# Side-chain swaps in a minibinder for a TonB family protein

The target was an energy transducer TonB family protein from an unclassified Pseudomonas.

Target sequence: SSAPAAPAAAAVSSSASQAAKQSWQSHLLGHLARYKRYPEHARRRGIEGTSQVRFRLDGHGRVLSVALARSSGNAALDRATLAMIRRASPVPKPPAELLNGDHLEIVAPFIYNLERG

Starting binder: MPRRREGETEEERRRRRRRRRRLMRIYLRSKREFRRDYRRRRRGASAEERRQLRFAFLLFLRFMYFMLQ

Co-folded model of the target and the binder:
Amino acid sequence: SSAPAAPAAAAVSSSASQAAKQSWQSHLLGHLARYKRYPEHARRRGIEGTSQVRFRLDGHGRVLSVALARSSGNAALDRATLAMIRRASPVPKPPAELLNGDHLEIVAPFIYNLERG
Amino acid sequence: MPRRREGETEEERRRRRRRRRRLMRIYLRSKREFRRDYRRRRRGASAEERRQLRFAFLLFLRFMYFMLQ
């Protein structure tokens, strides 16, 4: 929104809000990457796939719940993904404007792919 | 890696291109699956819920990009 109400706090908040959202997304991705781990037995067996996980955060970045949104087709990959999200709690604190009430829901893919080249 | 690496053999270049195409296919399939789920969840959603779902979709795409690095 380029022309907010008279207390331009909304417009200023909007610009700062966009930067904060982008920064938070980057920090979240970097944080989760530190916990992502290819299960060794899956790697040895050449098992690949993509798990989609739904997790909810509170305003402090605590993971309130985590569930499978779509299976990778392999239970070990799915379990590893769920465990990784739980281990990663707390994640970087989300900007307050992203909360729906007191939580933020995220669905994210976790790709397990082997370098075959 | 859009540009050729110094000293890369032709076989290594073909392997790298094959890998990139495979990852793009994974990306496109995952995007399609997420979009289907997103459309389903939008039904009956409030304006606030739709804004949250749109943010979730955009974040999903950023996850995909990050994971394909």

All structures and binding outcomes here were predicted by computation, and none was measured.

## E48R + F55W

With E48R + F55W, predicted binding stayed about level with the reference, meaning the best design so far, here the starting binder. Both swaps lay in the binder's second helix. Binder E48 had only grazed target L99 and N100, whereas arginine hydrogen-bonded to the L99 backbone and to N100. Tryptophan at 55 kept phenylalanine's packing against target Q25 and L98 but exchanged W24 for K21. The new contacts brought no net benefit, and the reference was retained.

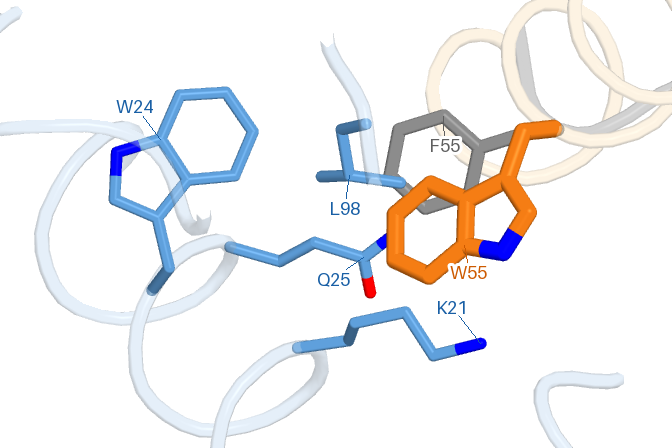
F55W beside target K21, W24, Q25 and L98, with the old side chain gray, the new one orange and target residues blue. Dashes in these pictures mark polar contacts in a single prediction; the text follows the consensus of the predictions, so the two can differ.

## E48L + R62T

The E48L + R62T mutant had lower predicted affinity than the reference and was dropped. Binder E48 had contributed little contact, but R62, also in the second helix, had hydrogen-bonded to target Q25 and S26 and packed against Q25. Threonine may have been too short to do the same. The mutant could not be placed reliably on the target, however, so its contacts were unknown and neither swap could be singled out.

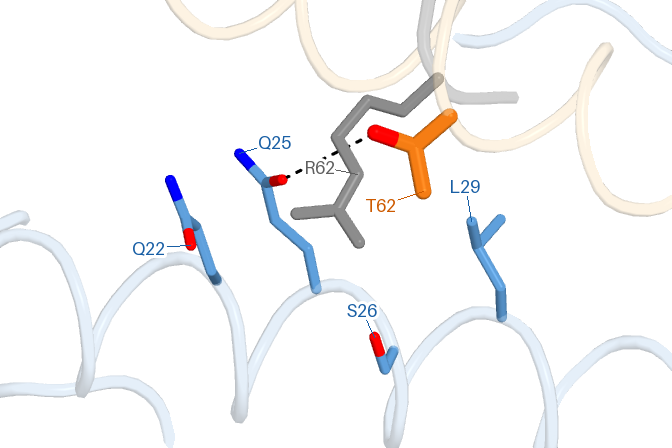
R62T with target Q22, Q25, S26 and L29.

## L23K

The L23K mutant showed improved predicted binding and became the reference. In the binder's first helix, leucine had rested against target N113, while lysine only brushed N113 and E115. Elsewhere, binder R62 gained packing against target L29, and binder R22 no longer lay close to the like charge of target R116. A positive side chain plausibly suited the neighborhood of acidic E115, although such light contact did not fully explain the gain.

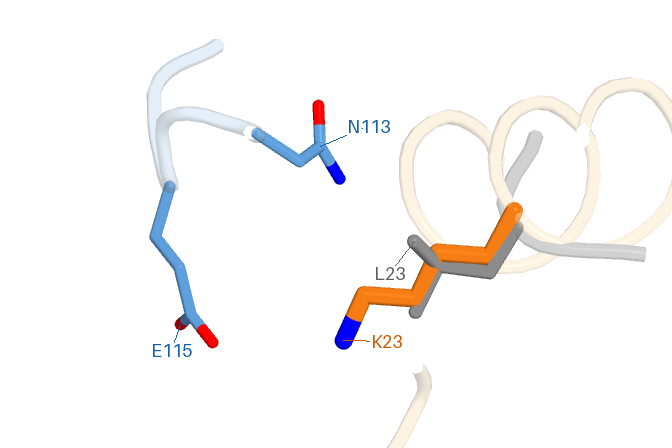
L23K with target N113 and E115.

## F55N + F60M

Predicted binding fell sharply with F55N + F60M, and the pair was rejected. In the second helix, F55 had packed against target W24, Q25 and L98, and F60 against target Q52, A108 and P109. The mutant yielded no trustworthy bound structure. Replacing these broad rings with a small polar amide and a flexible chain probably removed important nonpolar packing, though the share due to each swap was unknown.

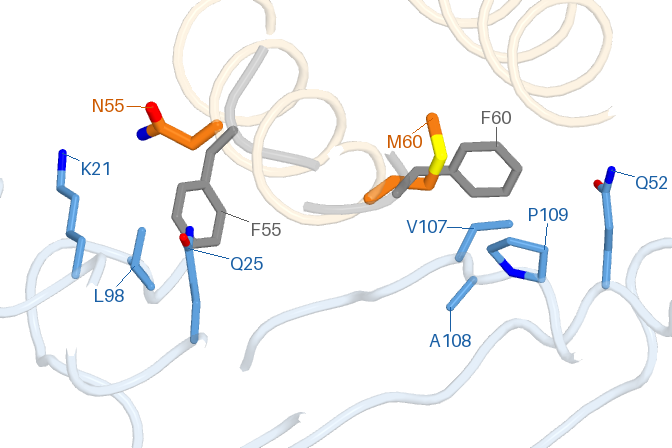
F55N and F60M with target K21, Q25, Q52, L98, V107, A108 and P109.

## R22K + Q52R

With R22K + Q52R on the binder, computed affinity rose far above the reference, and both swaps were carried forward. Lysine at 22, in the first helix, preserved arginine's salt bridge to target E48 and hydrogen bond to N113, and added packing against N113. Binder I26 also settled against N113. In the second helix, binder Q52 had been skimming target L98, L99 and N100, whereas arginine packed against N100. Binder R62 lost a hydrogen bond to the backbone of target Q22. A closer fit at either site may have helped, but the two were not tested apart.

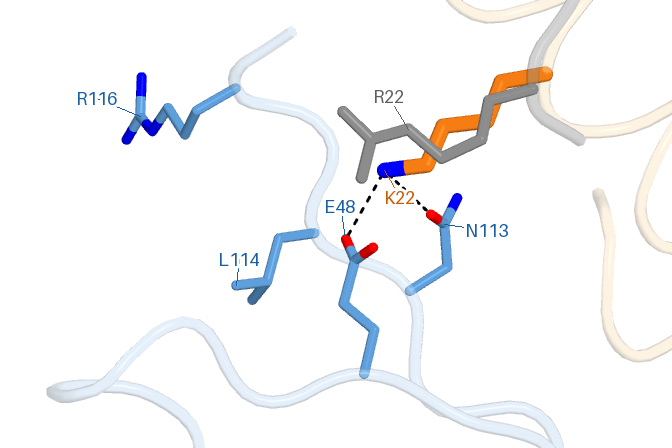
R22K with target E48, N113, L114 and R116.

## R52K + R62H

The R52K + R62H mutant showed reduced predicted binding and was set aside. Lysine at binder position 52 exchanged packing against target N100 for a hydrogen bond to the L99 backbone. Histidine at 62 kept the hydrogen bond to target Q25 and packed against Q25 and L29, but lost the bond to S26. Binder F55 also lost its packing against Q25. Both mutants lacking R62 had now fared worse, suggesting that its reach mattered, although each carried a second swap.

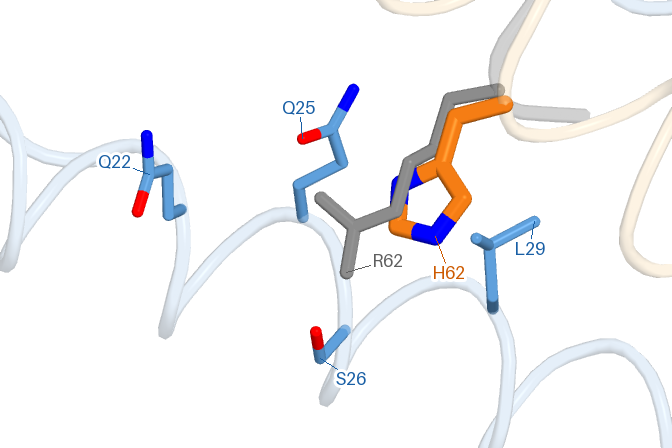
R62H with target Q22, Q25, S26 and L29.

## F63I + M64L

Predicted binding went up with F63I + M64L, making this mutant the reference. Isoleucine at 63, in the second helix, retained packing against target L29, A108 and P109 but gave up phenylalanine's contacts with L28 and L32. Leucine at 64 packed against target P109 and I111, as methionine had. Branched aliphatic side chains may have fitted this nonpolar surface more comfortably. The contacts alone did not explain the improvement, and the credit belonged to the pair.

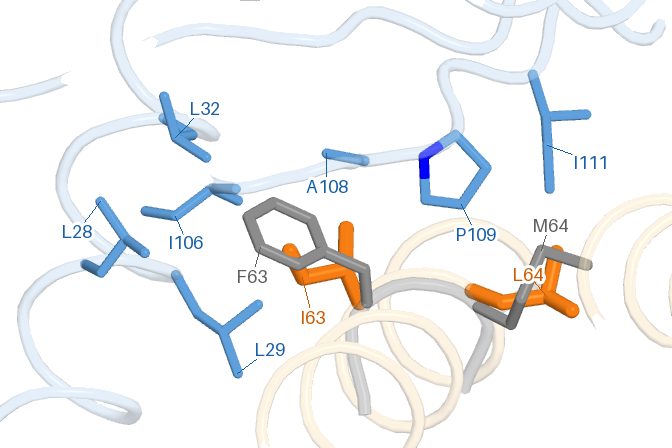
F63I and M64L with target L28, L29, L32, I106, A108, P109 and I111.

## Y27F + S30Q

The Y27F + S30Q mutant roughly matched the reference in predicted affinity and was not adopted. Neither aromatic residue at position 27, in the first helix, made steady contact with the target. Binder S30 had scarcely reached target T50 and Q52, while the longer glutamine packed against T50 and hydrogen-bonded to Q52. Meanwhile, binder R15 lost contact with target G117.

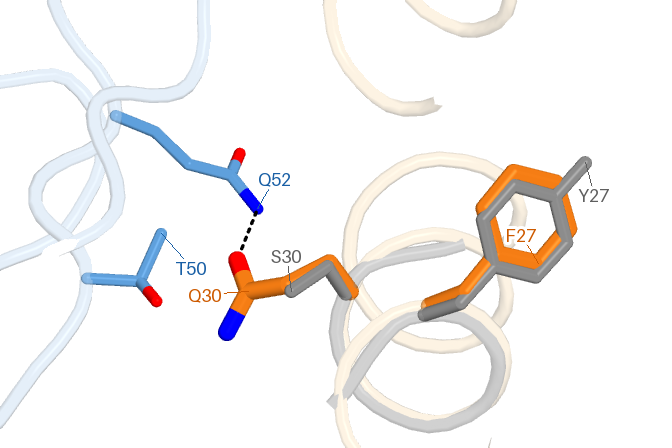
Y27F and S30Q with target T50 and Q52.

## R19E + Y65A

The R19E + Y65A mutant showed essentially unchanged predicted binding, so the reference stood. Glutamate at 19, in the first helix, packed against target E115 as arginine had, despite the reversed charge. Neither tyrosine nor alanine at 65, in the second helix, touched the target consistently, which probably explained why removing the ring was tolerated.

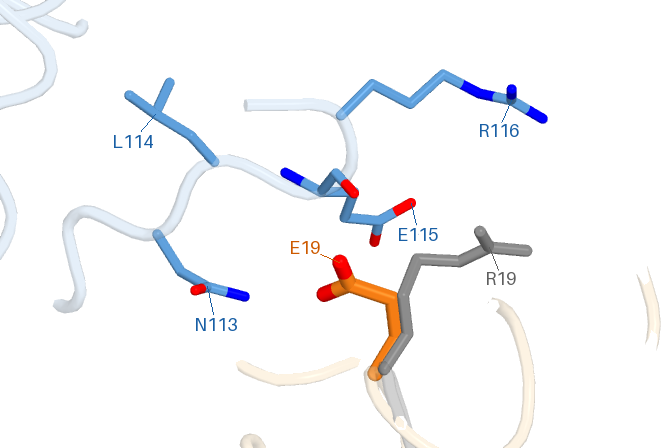
R19E with target N113, L114, E115 and R116.

## R19E + F34Q

Predicted binding stayed put with R19E + F34Q, and neither swap was kept. Binder E19 again packed against target E115, this time with the negative charges close together. In the first helix, F34 had packed against target V107, whereas glutamine only grazed V107 and Q52. Binder E33 gained a hydrogen bond to target Q52, and binder I26 lost contact with target N113. The ring at 34 appeared dispensable, perhaps because polar contacts compensated.

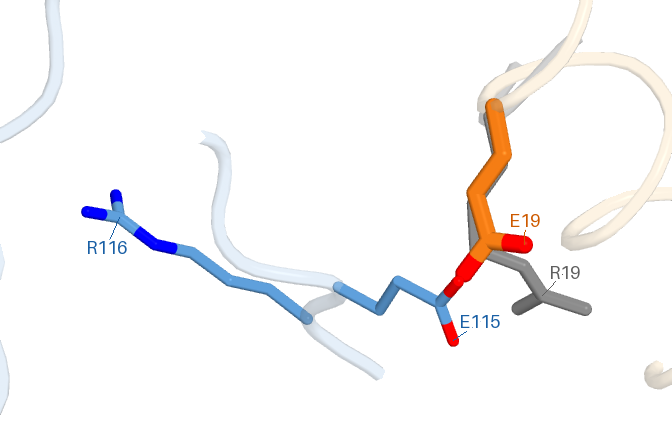
R19E with target E115 and R116.

## R20E + F34Q

With R20E + F34Q on the binder, computed affinity was about that of the reference, which remained in place. Position 20, in the first helix, had no steady target contact with either charge. Glutamine at 34 again loosened the contact with target V107, and the same changes at binder E33 and I26 recurred. Binder R29 also came near the like charge of target R70. The result supported the view that F34 was replaceable.

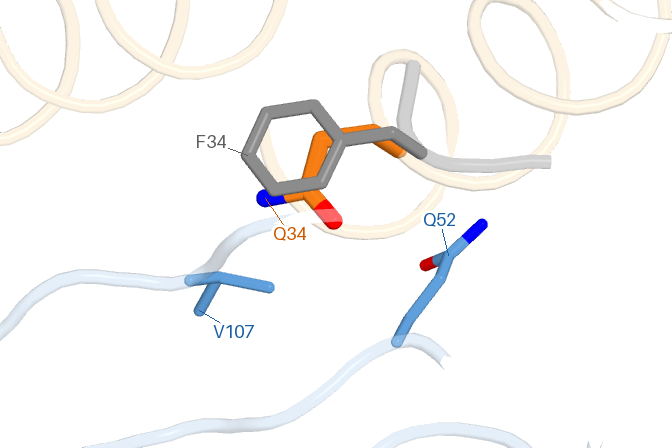
F34Q with target Q52 and V107.

## R19E + E49G

The R19E + E49G mutant showed about the same predicted binding as the reference and was not retained. Binder E19 kept the packing against target E115, while position 49, in the second helix, made no lasting target contact as glutamate or glycine. Nearby, binder R52 gained hydrogen bonds to the backbone of target L98 and L99. Glycine tends to loosen a helix and may have let R52 shift, but no net advantage followed.

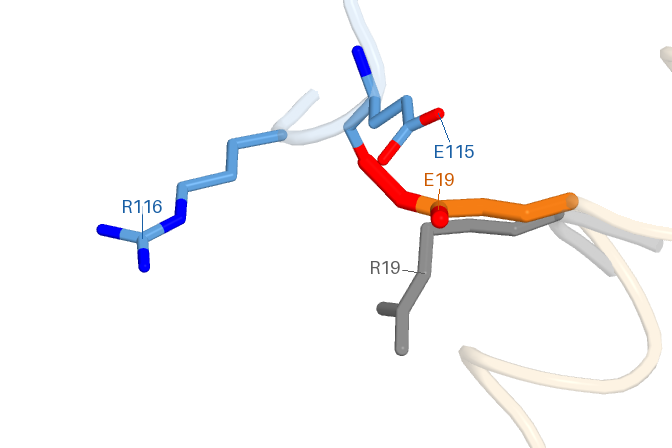
R19E with target E115 and R116.

## R19E

With R19E alone, predicted binding held steady, and the reference was kept. Glutamate replaced arginine's packing against target E115 with a hydrogen bond to N113. Binder K23 lost the salt bridge to E115 that it made in the current reference. Together with the paired mutants, this suggested that a positive charge at 19 was unnecessary and that contacts along this target loop could rearrange at little cost.

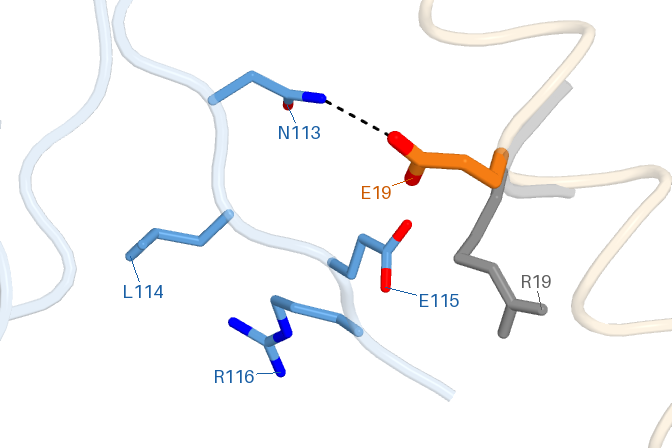
R19E with target N113, L114, E115 and R116.

## S30Q

The S30Q mutant was level with the reference in predicted affinity and was not carried forward. Glutamine again packed against target T50 and hydrogen-bonded to target Q52, which serine had hardly touched. An added hydrogen bond need not help, since polar groups must give up bonds to water to form it, and that may have been the case here.

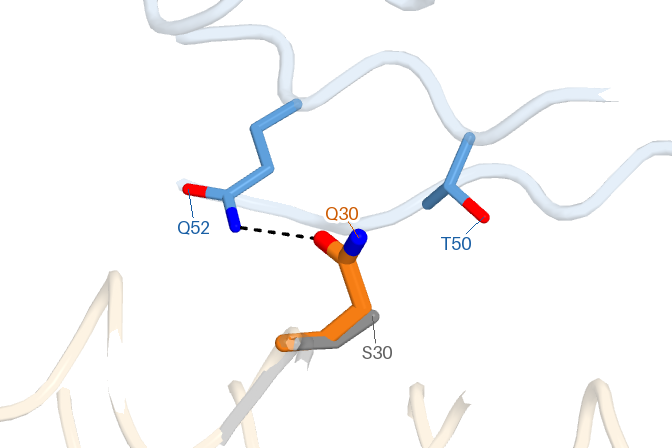
S30Q with target T50 and Q52.

## F60K

The F60K mutant showed greatly reduced predicted binding and was rejected. Phenylalanine had spread across target Q52, V107, A108 and P109, but lysine retained only P109. The disturbance reached the binder's first helix: I26 lost its packing against target I111, E33 lost its packing against target R70, and F34 moved from target V107 to P109. This single swap showed that position 60 mattered, probably because a flat, nonpolar ring covered the target's strand surface better than a thin, charged chain.

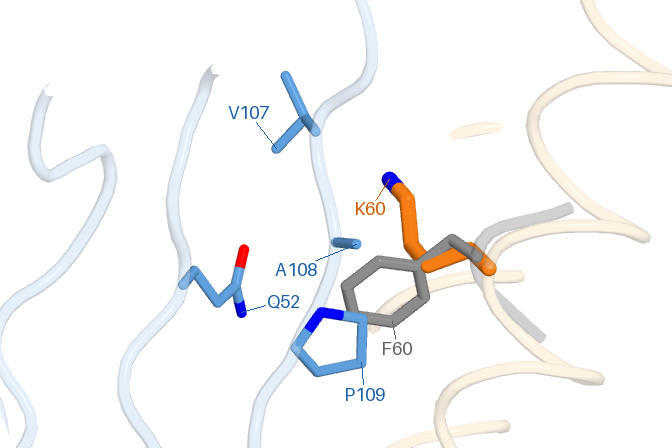
F60K with target Q52, V107, A108 and P109.

## L64G + F66V

Predicted binding dropped steeply with L64G + F66V, and the reference was retained. Glycine at 64 left only slight contact with target P109 and I111, where leucine had packed. Valine at 66 still met target L29 but no longer reached A33. Binder R15, R41 and M67 lost contacts with target G117, E105 and K36, respectively. New contacts from binder K23, Y27 and S30 to target N113, I111 and Q52 did not compensate. Lost nonpolar bulk and a glycine-weakened second helix were both plausible causes.

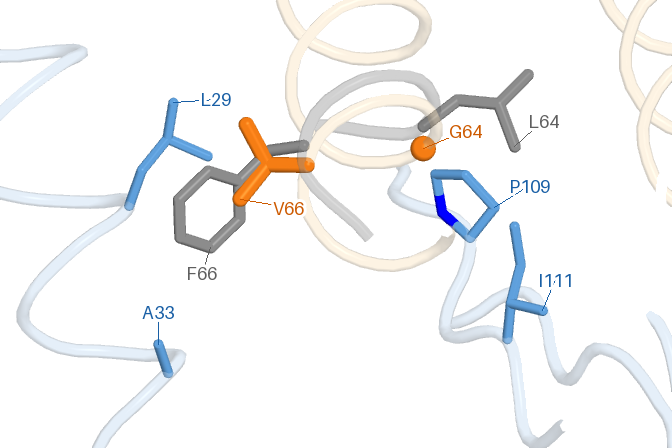
L64G and F66V with target L29, A33, P109 and I111.

## The best design and what the predictions favored

The best design carried R22K + L23K + Q52R + F63I + M64L. It had a confidently modelled interface and was predicted to bind far better than the starting binder.

Final binder: MPRRREGETEEERRRRRRRRRKKMRIYLRSKREFRRDYRRRRRGASAEERRRLRFAFLLFLRILYFMLQ

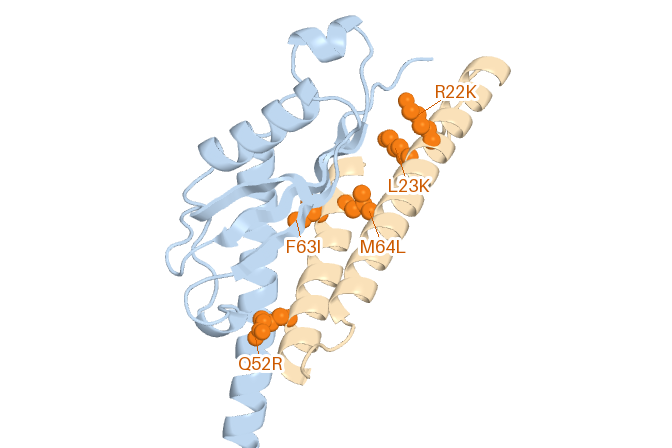
The whole final complex, with the target pale blue, the binder pale orange and side chains that differ from the start as orange spheres.

The predictions favored a continuous nonpolar face on the binder's second helix. F55 and L59 covered the area around target W24 and Q25, while F60, I63, L64, M67 and L68 lay along target residues 107 to 111, and F66 met target L29 and A33. The clearest case was for phenylalanine at 60. Large aromatics at 55 and 66 and branched aliphatics at 63 and 64 were supported only by paired swaps.

Around that face, the predictions favored long, positive side chains on the binder: K22 by target E48 and N113, K23 by target E115, R52 by target N100, and R62 by target Q25 and S26. Of these, only K23 was tested alone. The swaps tried at binder positions 19, 20, 27, 30, 34, 49 and 65 made little predicted difference, even when they added hydrogen bonds. The changes to avoid were a charge at 60, small or polar replacements in the nonpolar face and, less certainly, a shorter side chain at 62.